# Exploring a minibinder's interface with a bacterial toxin

The target, a Pseudomonadota toxin or one domain of it: MPGFRLTPDAQTDLIEIRRFTIRQWSKAQSQKYLSELQQTIRLLAETPSLGKSRPDVGPNVLSFPCSSHVIYYVVYEQQLVVFGVLHKRMVPFNHLTVREAF

The starting design, a 93-residue minibinder: SSLPAFASPAQRAAFRRHQRLFEMISRDYLREYGYGPGASASSGEALSPEEAEEWMRKLRAAMMRDFQRELPDPGLQRAFDRFMREFFRRLMQ

The predicted pose of the binder on its target:
């Protein structure tokens, strides 16, 4: 199976999404939402070309919407590397250009 | 939409989870790039019909591989394939 990895920045993004969604909804709905994000990331690991090319964010960067968030990733050494999961209202250039994607 | 009459309760629940994931991904992505209710893409960001069809083919293949790992029954696989194709046909009208 193709693998994937989350950078430390992407892990932080998911922790903050969990905290936010628990506050706004419930622990149960937060878990369901995070499960959907994880299932989507697994699909992207198998078929990275499903995402949209994002040269405005960086070379070889792809993005994929998932509900209220957008998953940002690259393929590096045959592995999907997720380096950001941002709310869709956020401007990705302002938040992602300083991040390492490997 | 149509589930085989023989599916167990567990199989039916799993089938509907895959349906919901497929619907969510399809609506979110295609709306972003010019298709379906509330589409907001400018013509510069919209997918051509050919690009949209290629993306839909890729998604159906990826979703079927994921489906087959949980639900290896060929009848359920055919039903899920029919569901995905019919969902896209309606969305693209």
């Amino acid at each position: 199976m193709p693998g994937f990895r989350l950078t430390p920045d992407a892990q932080t993004d998911l922790i903050e999404i969990r905290r936010f969604t628990i506050r706004q909804w419930s622990k149960a709905q937060s878990q369901k939402y995070l499960s959907e994000l994880q299932q989507t990331i697994r699909l992207l690991a198998e078929t990275p070309s499903l995402g949209k090319s994002r040269p405005d964010v960086g070379p070889n960067v792809l993005s994929f919407p998932c509900s209220s968030h957008v998953i940002y990733y690259v393929v590096y050494e045959q592995q999907l590397v997720v380096f950001g999961v941002l709310h869709k209202r956020m401007v990705p250039f302002n938040h992602l250009t300083v991040r390492e994607a490997f | 939409s149509s589930l085989p009459a023989f599916a167990s309760p567990a199989q039916r629940a799993a089938f509907r989870r895959h349906q919901r994931l497929f619907e969510m991904i399809s609506r979110d992505y295609l709306r972003e790039y010019g298709y379906g209710p509330g589409a907001s893409a400018s013509s510069g960001e919209a997918l051509s019909p050919e690009e949209a069809e290629e993306w839909m083919r890729k998604l159906r293949a990826a979703m079927m591989r994921d489906f087959q790992r949980e639900l290896p029954d060929p009848g359920l696989q055919r039903a899920f394939d029919r569901f995905m194709r019919e969902f896209f046909r309606r969305l693209m009208q």

The site on the target includes a helical face running from Glu36 to Leu50, a loop carrying Lys52, and a strand from Ser63 to Cys66, followed by Ser67. The binder meets it mainly with helices 1 and 2. All structures and binding outcomes here are computed, and none has been measured. Each round makes substitutions in the template, the best design so far, and is judged against it.

## Helix 1 along the target's strand

Q: What happens when isoleucine 25 goes to valine and glutamate 32 to threonine?

A: The pair is predicted to improve binding and becomes the template. Val25 keeps isoleucine's contact with the target's Phe64 and adds Leu43. Thr32 rests against the target's Pro65, where glutamate had no steady partner. Elsewhere, the binder's Ala62 meets the target's Thr47, while its Lys58 loses a hydrogen bond to the target's Ser49. Closer nonpolar packing may explain the gain, but neither substitution can claim it alone.

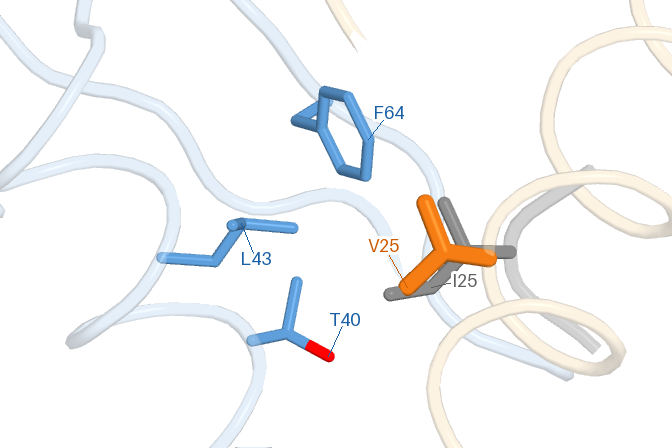
Isoleucine 25 to valine beside the target's Thr40, Leu43 and Phe64, with the old side chain gray, the new one orange and target residues blue. These views use one predicted model apiece and draw its polar contacts as dashes; the text counts only contacts that most of the models share.

Q: What about methionine 24 to phenylalanine with aspartate 28 to leucine?

A: Together they are predicted to impair binding severely. Met24 lay against the target's Glu36, and Asp28 hydrogen-bonded to the backbone of its Ser67. Leucine's side chain cannot make that bond, but the variant has no reliable placement, so the cause remains uncertain.

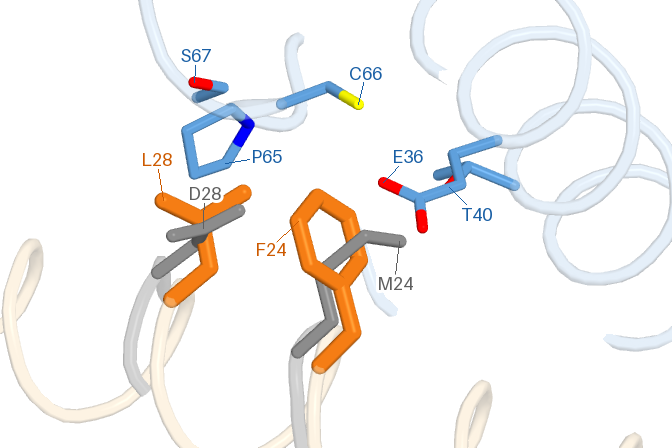
Methionine 24 to phenylalanine and aspartate 28 to leucine, with the target's Glu36, Pro65 and Ser67.

Q: How does tyrosine 29 to isoleucine fare?

A: It is predicted to impair binding greatly. Isoleucine still touches the target's Phe64 and Pro65, but the binder's Val25 and Ala62 lose the contacts gained earlier. A branched side chain may fit less well here than a flat ring.

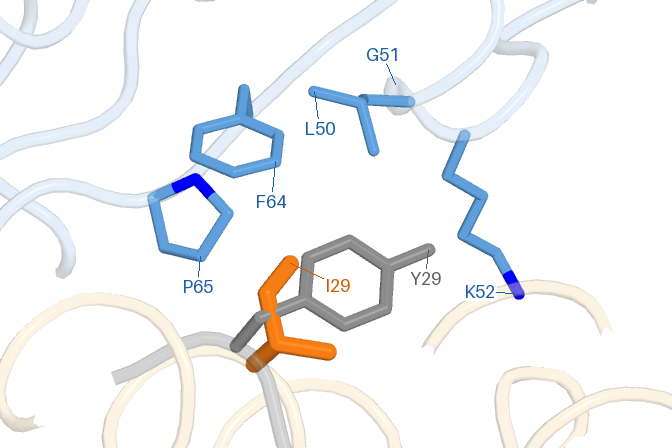
Tyrosine 29 to isoleucine near the target's Phe64 and Pro65.

## Both helices and the connecting loop

Q: What follows from arginine 65 to asparagine, in helix 2?

A: Predicted binding is about the same, so the template stays. Arginine's hydrogen bond to the target's Thr47 disappears and the shorter asparagine finds no steady partner, suggesting that the bond contributes little.

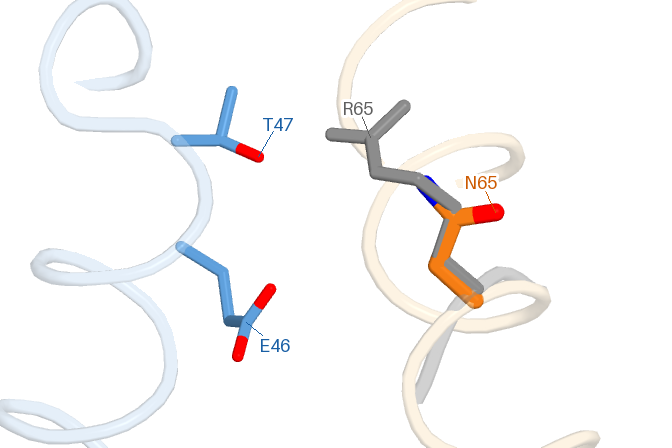
Arginine 65 to asparagine near the target's Glu46 and Thr47.

Q: And tyrosine 29 to arginine?

A: This is predicted to impair binding sharply. Arginine also reaches the target's Phe64 and Pro65, but the binder's Thr32 and Tyr33 lose their contacts. A flexible, charged side chain probably suits this nonpolar patch poorly.

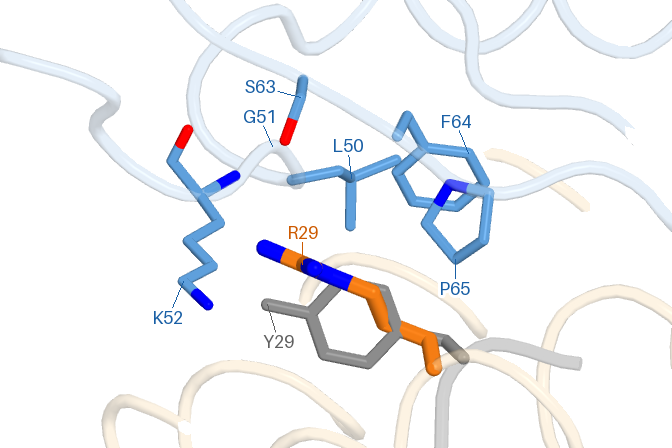
Tyrosine 29 to arginine among the target's Lys52, Phe64 and Pro65.

Q: What does tyrosine 29 to phenylalanine do?

A: It is predicted to leave binding essentially unchanged, and is not adopted. Phenylalanine keeps the packing against the target's Phe64 and Pro65, so the ring appears to matter and the hydroxyl does not.

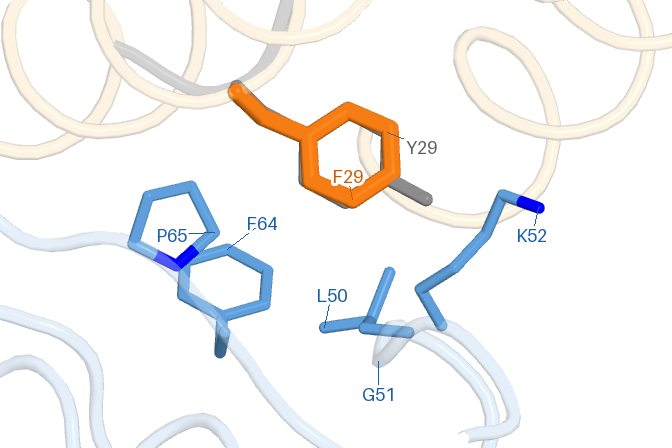
Tyrosine 29 to phenylalanine beside the target's Phe64 and Pro65.

Q: How about leucine 59 to valine?

A: Little changes in predicted binding, and the template keeps leucine. Both side chains touch the target's Leu50, so a smaller hydrophobic residue seems sufficient at this helix 2 position.

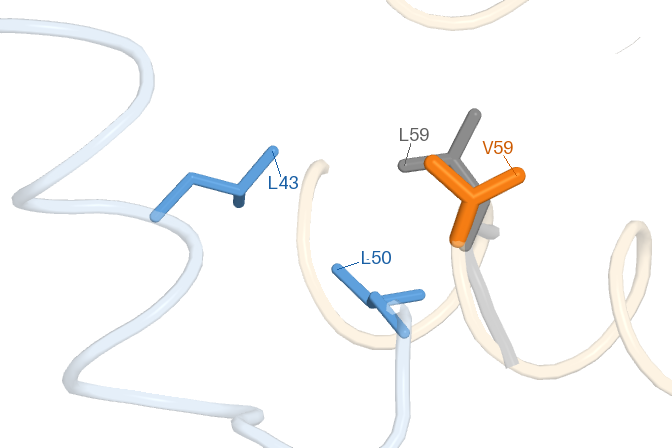
Leucine 59 to valine near the target's Leu43 and Leu50.

Q: What comes of tyrosine 29 to isoleucine with tryptophan 55 to isoleucine?

A: The combination is predicted to impair binding heavily. From helix 2, Trp55 covered the target's Leu50 and Phe64 and hydrogen-bonded to the Leu50 backbone. Ile55 only grazes Leu50, and Ile29 keeps the target's Phe64 but loses Pro65. Since Ile29 is costly alone, Ile55's share is unclear.

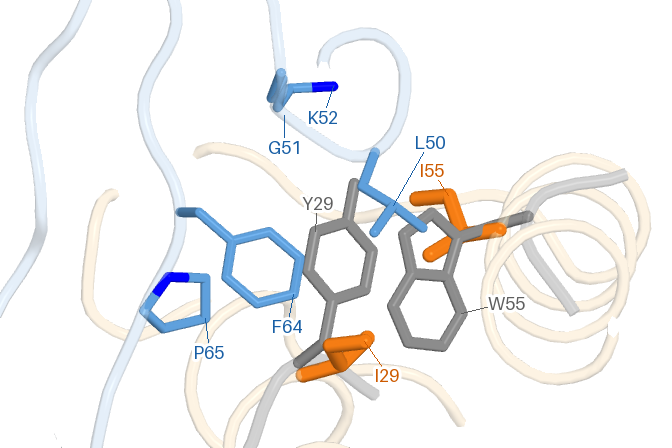
Tyrosine 29 and tryptophan 55, each to isoleucine, around the target's Leu50, Phe64 and Pro65.

Q: What if leucine 21 goes to tyrosine and tyrosine 29 to tryptophan?

A: Binding is predicted to hold roughly level, and the template stands. Tyr21, in helix 1, keeps leucine's contact with the target's Gln39 and adds hydrogen bonds to its Thr40. Trp29 leaves the target's Phe64 and merely brushes Pro65. A gain may offset a loss, though this round cannot separate them.

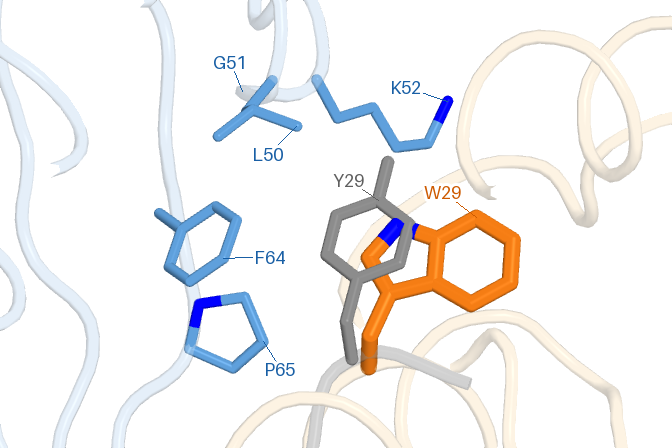
Tyrosine 29 to tryptophan near the target's Phe64 and Pro65.

Q: What is the effect of tyrosine 33 to aspartate with arginine 69 to lysine?

A: They are predicted to impair binding by a wide margin. Lys69 preserves helix 2's salt bridge to the target's Glu46. Asp33 loses tyrosine's packing against the target's Lys52 and, despite the opposite charge, forms no steady contact. That makes position 33 the likelier cause, though it is not tested alone.

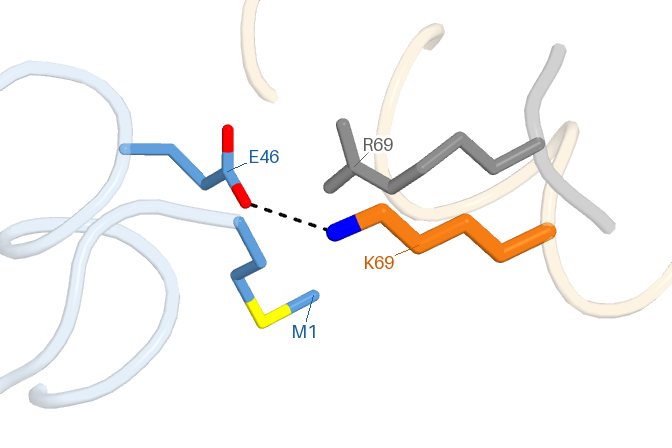
Arginine 69 to lysine with the target's Met1 and Glu46.

Q: How do glycine 36 to aspartate and glutamine 68 to alanine turn out?

A: The pair is predicted to impair binding. Neither position, in the binder's loop and helix 2 respectively, steadily touches the target before or after. The contacts do not explain the result; replacing a flexible glycine might alter the loop.

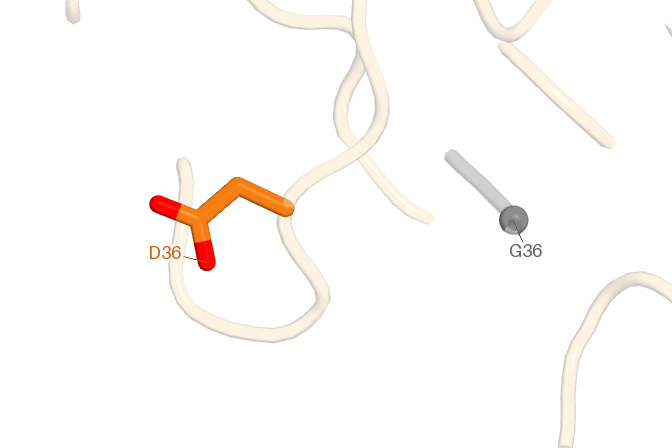
Glycine 36 to aspartate, with the old binder laid onto the new pose and no target residue close enough to draw.

## Around the target's Ser67 and Leu50

Q: What about aspartate 28 to serine with alanine 62 to methionine?

A: These substitutions are predicted to impair binding. Ser28 loses the hydrogen bond to the target's Ser67 backbone and only skims the area. Met62, in helix 2, keeps alanine's contact with the target's Thr47 and adds Leu43. The lost bond may outweigh the extra packing.

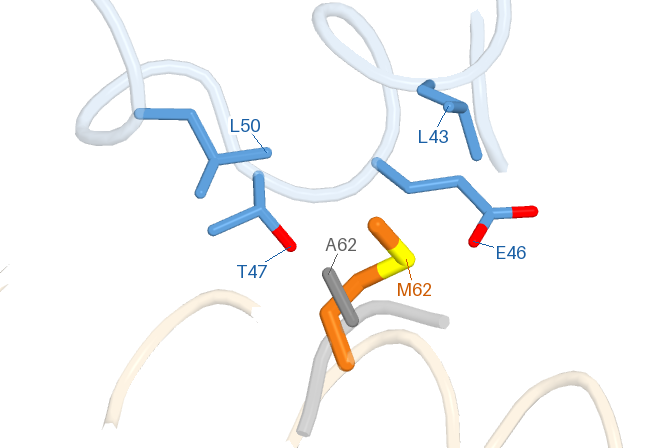
Alanine 62 to methionine among the target's Leu43, Thr47 and Leu50.

Q: What does aspartate 28 to isoleucine do by itself?

A: It is predicted to impair binding drastically. Isoleucine settles against the target's Pro65 and Cys66 but gives up the Ser67 backbone bond. Every replacement tried here lacks aspartate's carboxylate, which suggests that this hydrogen-bond acceptor is worth more than nonpolar contact.

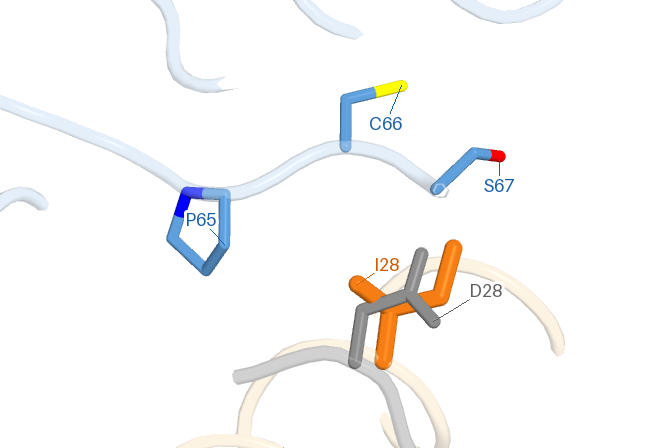
Aspartate 28 to isoleucine beside the target's Pro65, Cys66 and Ser67.

Q: And tryptophan 55 to valine?

A: This lone substitution is predicted to impair binding severely. Valine scarcely reaches the target's Leu50, and both the backbone hydrogen bond and the contact with its Phe64 vanish. Tryptophan's broad ring and NH donor probably anchor helix 2.

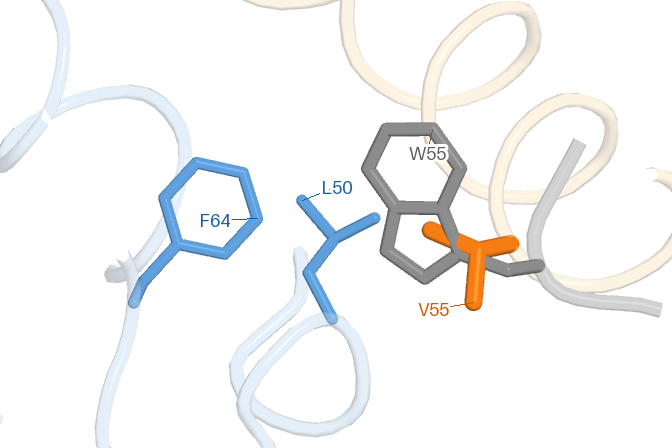
Tryptophan 55 to valine near the target's Leu50 and Phe64.

Q: What results from tryptophan 55 to methionine with alanine 62 to methionine?

A: They are predicted to impair binding greatly. The complex is too uncertain to show what replaces the old contacts with the target's Leu50, Phe64 and Thr47. Losing the tryptophan is a plausible cause, but Met62 may contribute.

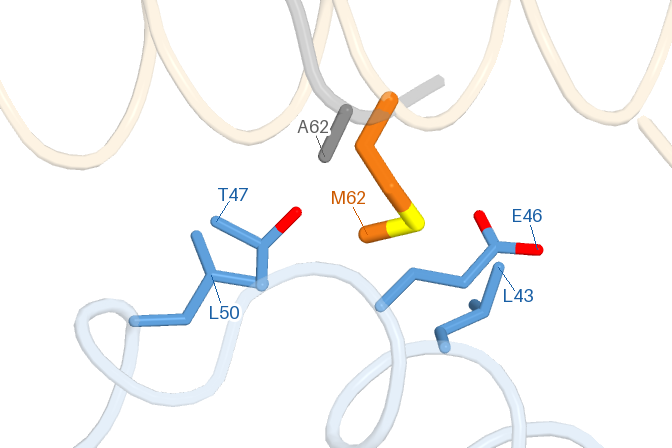
Alanine 62 to methionine with the target's Leu43, Thr47 and Leu50.

Q: How does tyrosine 29 to histidine fare with tryptophan 55 to methionine?

A: This pairing is predicted to impair binding sharply. His29 retains the contacts with the target's Phe64 and Pro65, whereas Met55 holds none of tryptophan's. That points toward position 55, without clearing histidine.

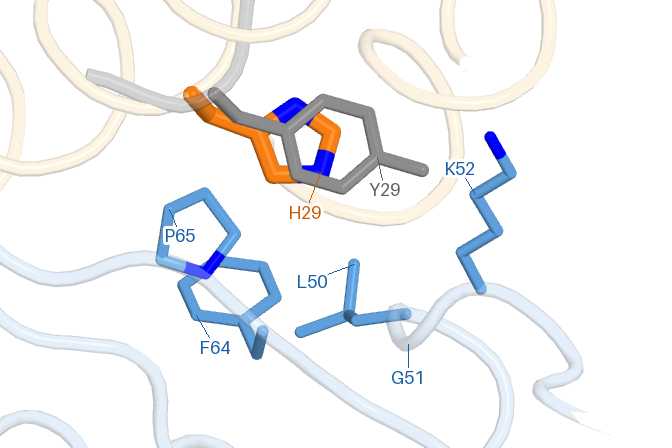
Tyrosine 29 to histidine beside the target's Phe64 and Pro65.

## Helix 1 against the target's helical face

Q: What happens with leucine 21 to phenylalanine?

A: It is predicted to improve binding and becomes the template. Leucine touched the target's Gln39, while phenylalanine spreads across Gln39, Thr40 and Leu43. The binder's Met63 loses its contact with that Leu43, but the ring's wider coverage apparently more than compensates.

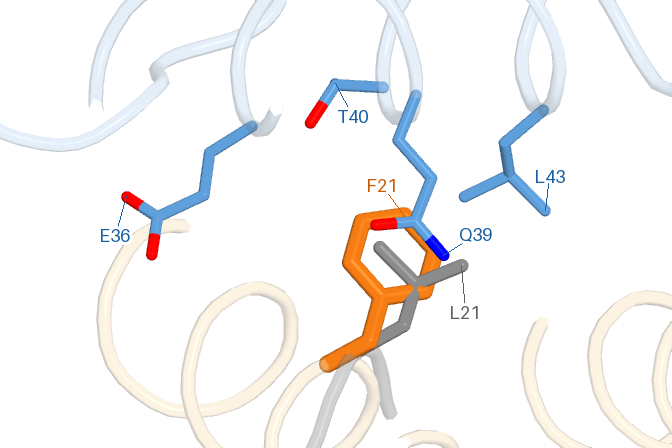
Leucine 21 to phenylalanine against the target's Gln39, Thr40 and Leu43.

## What this target wants

The best design overall carries leucine 21 to phenylalanine, isoleucine 25 to valine and glutamate 32 to threonine. It has a confidently modelled interface and is predicted to bind far better than the start.

Its sequence: SSLPAFASPAQRAAFRRHQRFFEMVSRDYLRTYGYGPGASASSGEALSPEEAEEWMRKLRAAMMRDFQRELPDPGLQRAFDRFMREFFRRLMQ

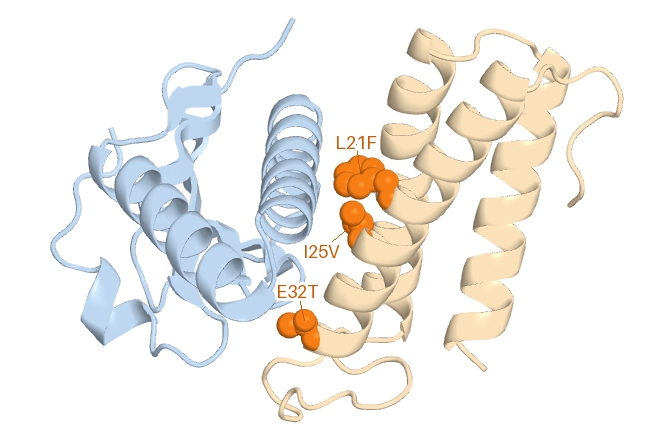
The final complex, with the target pale blue, the binder pale orange and side chains that differ from the start as orange spheres.

The predictions favor aromatic side chains over the target's nonpolar surfaces: Trp55 on Leu50 and Phe64, tyrosine or phenylalanine at binder position 29 on Phe64 and Pro65, and Phe21 across Gln39, Thr40 and Leu43. They also favor Asp28 for its hydrogen bond to the target's Ser67 backbone, the compact Val25 and Thr32 as a pair, and, less certainly, Tyr33 against the target's Lys52. Binder position 59 tolerates valine, and position 65 tolerates asparagine.

The predictions argue against smaller, nonaromatic residues at binder position 55, isoleucine or arginine at 29, and trading the carboxylate at 28 for hydrophobic bulk. Even substitutions outside the contact surface can carry a predicted cost.